# Fitting a nanobody to stage 0 sporulation protein F

A glycine, the one residue with no side chain, sat in a helix at our binding site. Around it lay aliphatic side chains, a glutamate and a loop carrying proline and phenylalanine. This surface belonged to our target, the Bacillaceae two-component response regulator known as stage 0 sporulation protein F.

The target sequence: MIVDDQPGIRLLLEEILKTEGYEIKTAENGKEALDKIVNQPPDLLMVDYKLPIMDASALLHRLEESGVVVPAILMSGLAEELEGKKDQFPMVEEIFAKPFNIEDARERVNRILAKKTNN

The starting binder, a nanobody: QVQLQESGGGLVQAGGSLRLSCATSTHISSILFMAWFRQAPGKEREFVAVLSRSGSFADYANSVKNRFTISRDNAKNTVYLQMNSLKPEDTAVYYCAALLQVADLRKEEYYTNWGQGTQVTVSS

Numbering runs sequentially along each chain, without an antibody scheme. All the structures and binding effects we will discuss were computed, and none was measured.

## 1. L32I+F33S

We begin in the binder's CDR1, where L32 touched target L12 and I102, and F33 covered target G8, I9 and L12. Between this variant and the starting baseline, the predicted better binder was the baseline, by far. No reliable pose emerged. Losing a ring from a nonpolar patch may have hurt, though neither substitution was tested alone.

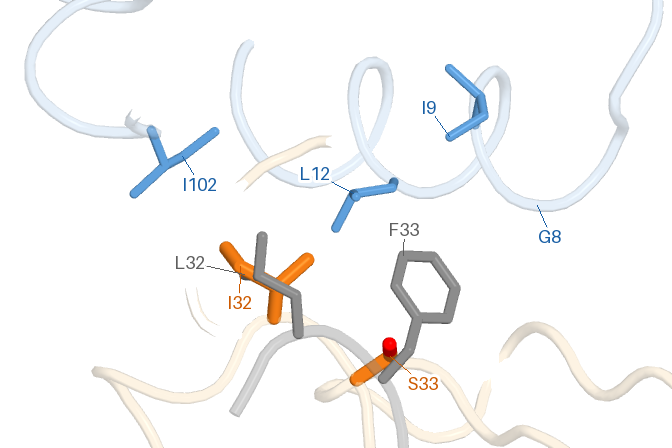
L32I+F33S, with old side chains in gray, new ones in orange, and target G8, I9, L12 and I102 in blue. Throughout, dashed lines are the polar contacts of just the one model drawn; the text follows the consensus of the predictions, so the two can differ.

## 2. Q101E+A103G

In CDR3, Q101 rested on target P99 and F100, and A103 on P99. The model suggested that Q101E+A103G left affinity higher than before, and it became the baseline.

E101 now also reached target N101, while G103 only grazed the surface. Binder E109 and Y110 met target L78, although binder L32 lost target I102 and binder S54 lost its hydrogen bond to target E15. Perhaps the loop settled differently, but the credit belonged to the pair.

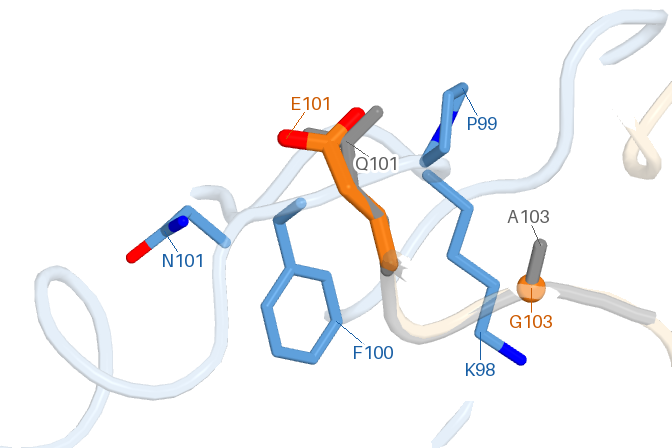
Q101E+A103G beside target K98, P99, F100 and N101.

## 3. G103S

That new glycine, which brushed target Q6, I9 and K98, became serine. G103S was predicted to make a looser binder, so glycine stayed.

Serine leaned on target P99, as alanine had. The contacts just lost returned, while the one with target N101 and some with L78 disappeared. A side chain here seemed to push the loop back toward its earlier position.

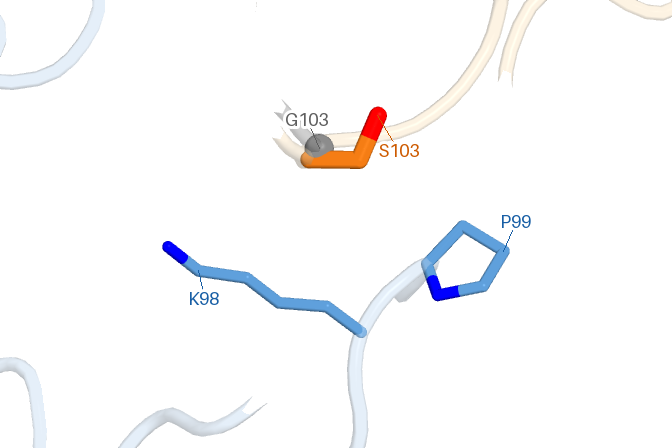
G103S beside target K98 and P99.

## 4. F33N+F57Y

Next came F33, then lying on target G8 and L12, and CDR2's F57, on target P7, G8 and L11. Predicted binding was greatly diminished by F33N+F57Y, and the binder could not be placed with confidence. I suspect the polar asparagine, since tyrosine at least kept its ring.

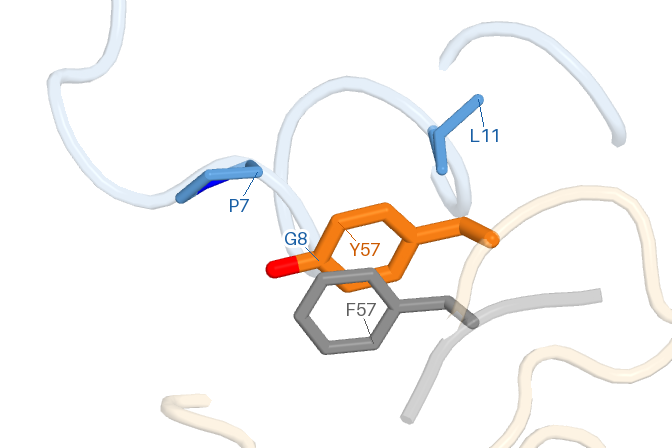
F57Y beside target P7, G8 and L11.

## 5. E101Y+V102Q

Binder E101 lay along target P99, F100 and N101. V102 touched target I9 and F100, with a backbone-to-backbone hydrogen bond to the latter. Of baseline and variant, the baseline was expected to bind much better. The variant had no dependable pose, possibly because glutamine put an amide where valine had met nonpolar neighbours.

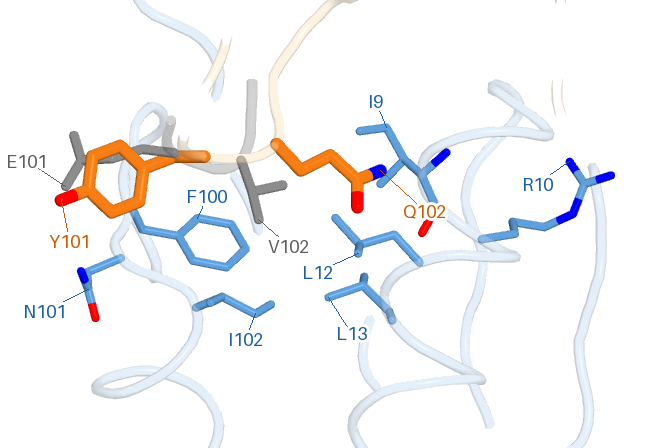
E101Y+V102Q overlaid on the earlier pose, near target I9, F100, N101 and I102.

## 6. L105Y

Binder L105 sat against target G8 and I9, its backbone hydrogen-bonded to target Q6. The model put affinity higher with L105Y, and this substitution joined the baseline.

Tyrosine covered all three residues and hydrogen-bonded to the backbone of target G8. Hydrogen bonds also formed from binder D104 to target Q6 and from binder S54 to target E15. Remember our opening glycine: it leaves the helix backbone accessible, which plausibly suited a flat ring with a polar tip.

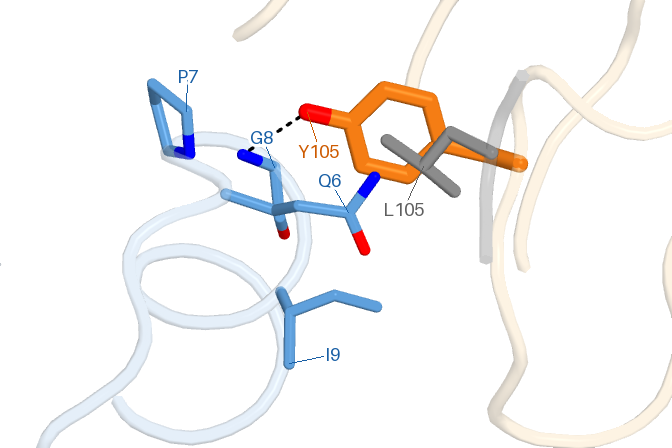
L105Y beside target Q6, P7, G8 and I9.

## 7. Y105K

Lysine then replaced that tyrosine over target Q6, G8 and I9. Y105K likely made a far looser binder, according to the model, which found no convincing pose. A flexible, charged chain presumably could not stand in for the ring.

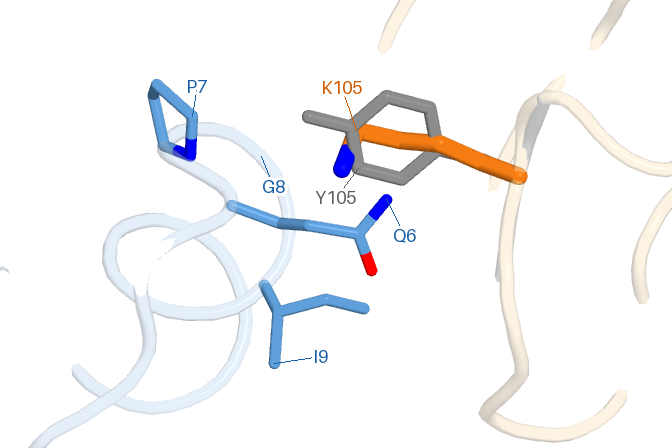
Y105K overlaid on the earlier pose, near target Q6, P7, G8 and I9.

## 8. L32F+S56G

Here binder L32 touched target L12 and I102, while S56 hydrogen-bonded to target E15. Computed binding was sharply reduced by L32F+S56G, and the pose was uncertain. Phenylalanine may have crowded its neighbours, and glycine removed a bonding hydroxyl.

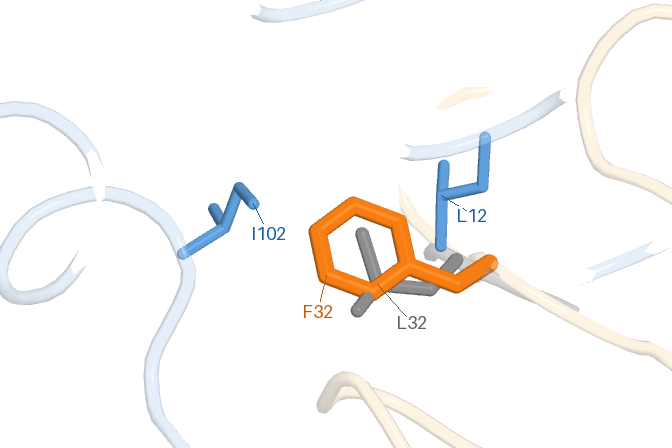
L32F beside target L12 and I102.

## 9. F33W+S54H

Binder F33 covered target G8, I9 and L12, and S54 hydrogen-bonded to target E15. The stronger predicted binder, by a wide margin, was the baseline.

Tryptophan lost target I9, and histidine touched E15 without the hydrogen bond. Binder S56 and D104 lost their bonds too, suggesting that the added bulk had shifted the interface.

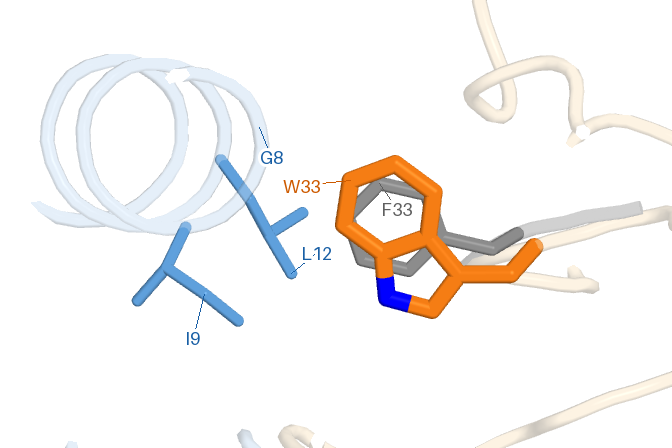
F33W beside target G8, I9 and L12.

## 10. F57W+D104K

Binder F57 lay on target P7, G8 and L11, and D104 hydrogen-bonded to target Q6. The model suggested that F57W+D104K left affinity far lower.

Tryptophan kept the same partners, but lysine merely rested against Q6, and binder S54 and S56 both let go of target E15. Those missing hydrogen bonds may explain the drop.

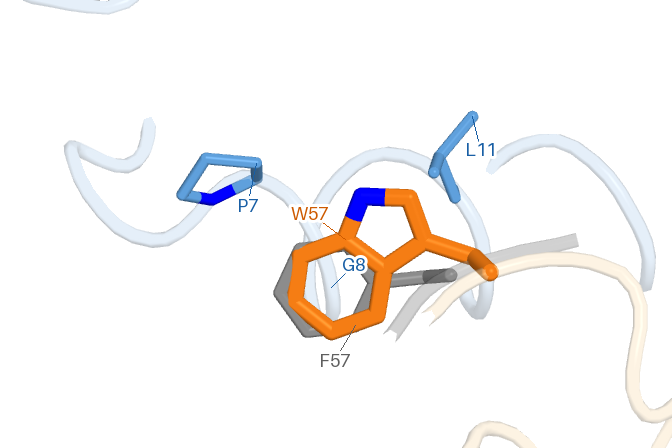
F57W beside target P7, G8 and L11.

## 11. E101P

Proline replaced binder E101, which contacted target P99, F100 and N101. E101P was expected to loosen binding greatly.

Proline no longer reached target N101, and binder F57 lost target L11. Its rigid ring may also have strained the loop beside binder V102.

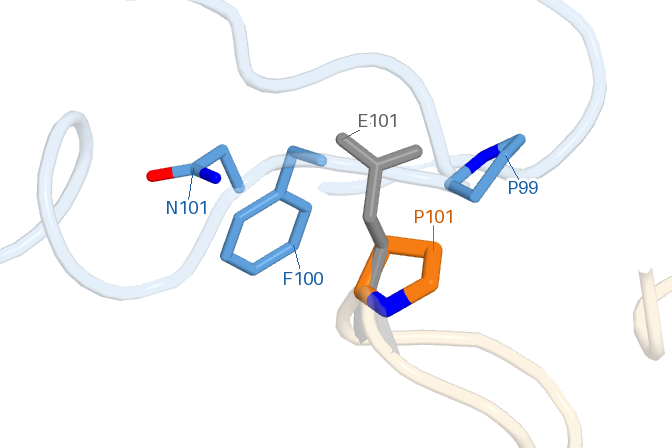
E101P beside target P99, F100 and N101.

## 12. V102T+G103L

Binder V102 nestled among target I9, F100 and I102, while G103 skimmed target I9 and K98. Modelled binding was severely weakened by V102T+G103L, with no trustworthy pose. A hydroxyl among nonpolar groups could have been costly, as could leucine where even serine had been unfavorable.

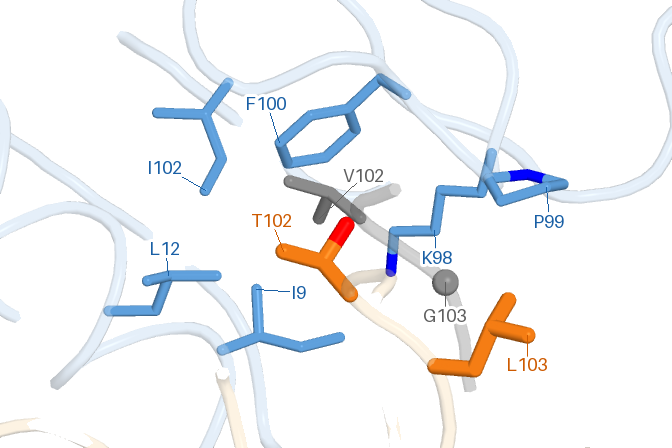
V102T+G103L beside target I9, K98, P99, F100 and I102.

## 13. L32W+Y110T

Binder L32 met target L12 and I102, and Y110, in CDR3, met target K98 and P99. Of the two designs, the predictions strongly preferred the baseline. The variant's placement remained unresolved. Tryptophan may have been too large, or threonine too short to replace a ring against proline.

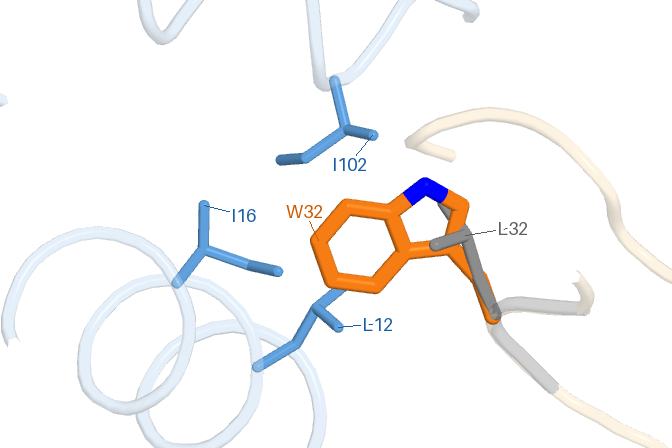
L32W overlaid on the earlier pose, near target L12, I16 and I102.

## 14. R53A+G103P

Both binder residues made only glancing contact, CDR2's R53 with target I16, and G103 with target I9 and K98. Modelled affinity ended up much lower with R53A+G103P, and no pose was secure. Such faint contacts did not explain this, though proline may have blocked a backbone shape that glycine allowed.

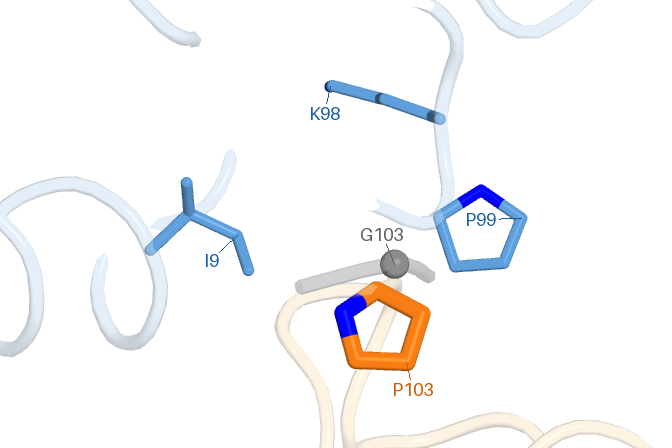
G103P beside target I9, K98 and P99.

## 15. G103S+Y105M

Binder G103 grazed target I9 and K98, while Y105 spanned target Q6, G8 and I9. G103S+Y105M was predicted to give a much looser binder.

Serine again met target P99, and binder E101 again lost target N101. Methionine held only G8, without the hydrogen bond. Serine had already been unfavorable alone, and losing the ring probably added to the cost.

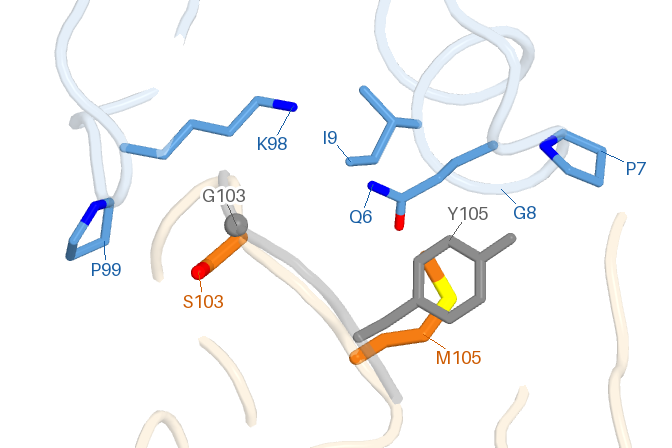
G103S+Y105M beside target Q6, G8, I9, K98 and P99.

## 16. L32A+R53S

Next, two binder side chains were shortened: L32, on target L12 and I102, and R53, just reaching target I16. Predicted binding was heavily diminished.

Alanine scarcely reached leucine's partners, and serine only brushed target L12. Binder V102 traded target I102 for L13. Poorer filling of this nonpolar patch seemed the likely cause.

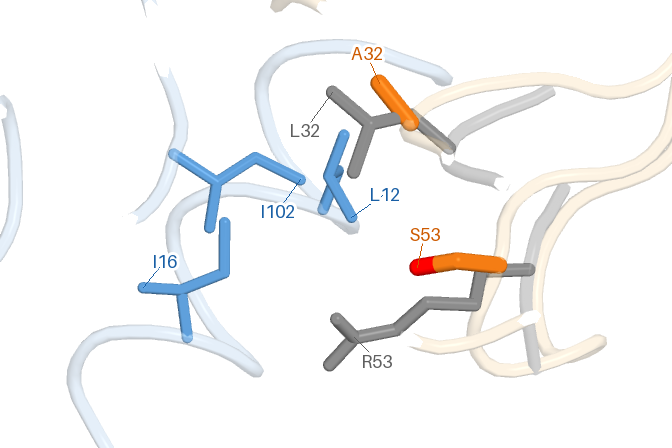
L32A+R53S beside target L12, I16 and I102.

## 17. S52D+F57Y

In CDR2, S52 had no lasting target contact, and F57 lay on target P7, G8 and L11. Between baseline and variant, the better predicted binder was the variant, and both substitutions were kept.

Tyrosine retained the same partners, and D52 made no consistent contact either. Yet binder R53 now formed a salt bridge with target E15, replacing the hydrogen bonds from binder S54 and S56. Aspartate may have helped orient the arginine, but neither substitution was isolated.

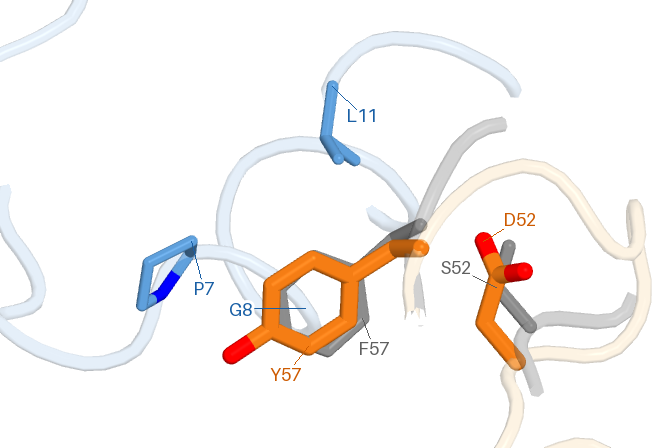
S52D+F57Y with target P7, G8 and L11.

## What this target wanted

The best design carried S52D+F57Y+Q101E+A103G+L105Y. It was predicted to bind far better than the start, with a confidently modelled interface.

Its sequence: QVQLQESGGGLVQAGGSLRLSCATSTHISSILFMAWFRQAPGKEREFVAVLDRSGSYADYANSVKNRFTISRDNAKNTVYLQMNSLKPEDTAVYYCAALLEVGDYRKEEYYTNWGQGTQVTVSS

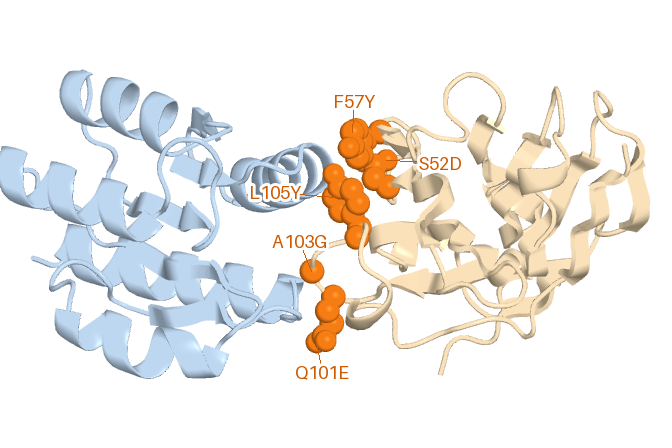
The whole final complex, with the target pale blue, the binder pale orange and side chains differing from the start as orange spheres.

So what should you take away? The predictions favored aromatic rings around target G8, supplied by binder F33, Y57 and Y105, the last also hydrogen-bonding to its backbone. They favored modest aliphatic side chains at binder L32 and V102, against target I9, L12 and I102, with V102 pairing its backbone with target F100.

Along the target's K98 to N101 loop, the preferred binder had E101, a glycine at 103 and the ring of Y110. Polar contacts completed the interface, from binder R53 to target E15 and from binder D104 to target Q6.

The clearest things to avoid in the binder were proline at 101, serine at 103 and lysine at 105, each predicted to weaken binding alone. Paired substitutions also argued, less directly, against resizing L32, putting polar groups at 33 or 102, and enlarging 33 or 57 to tryptophan.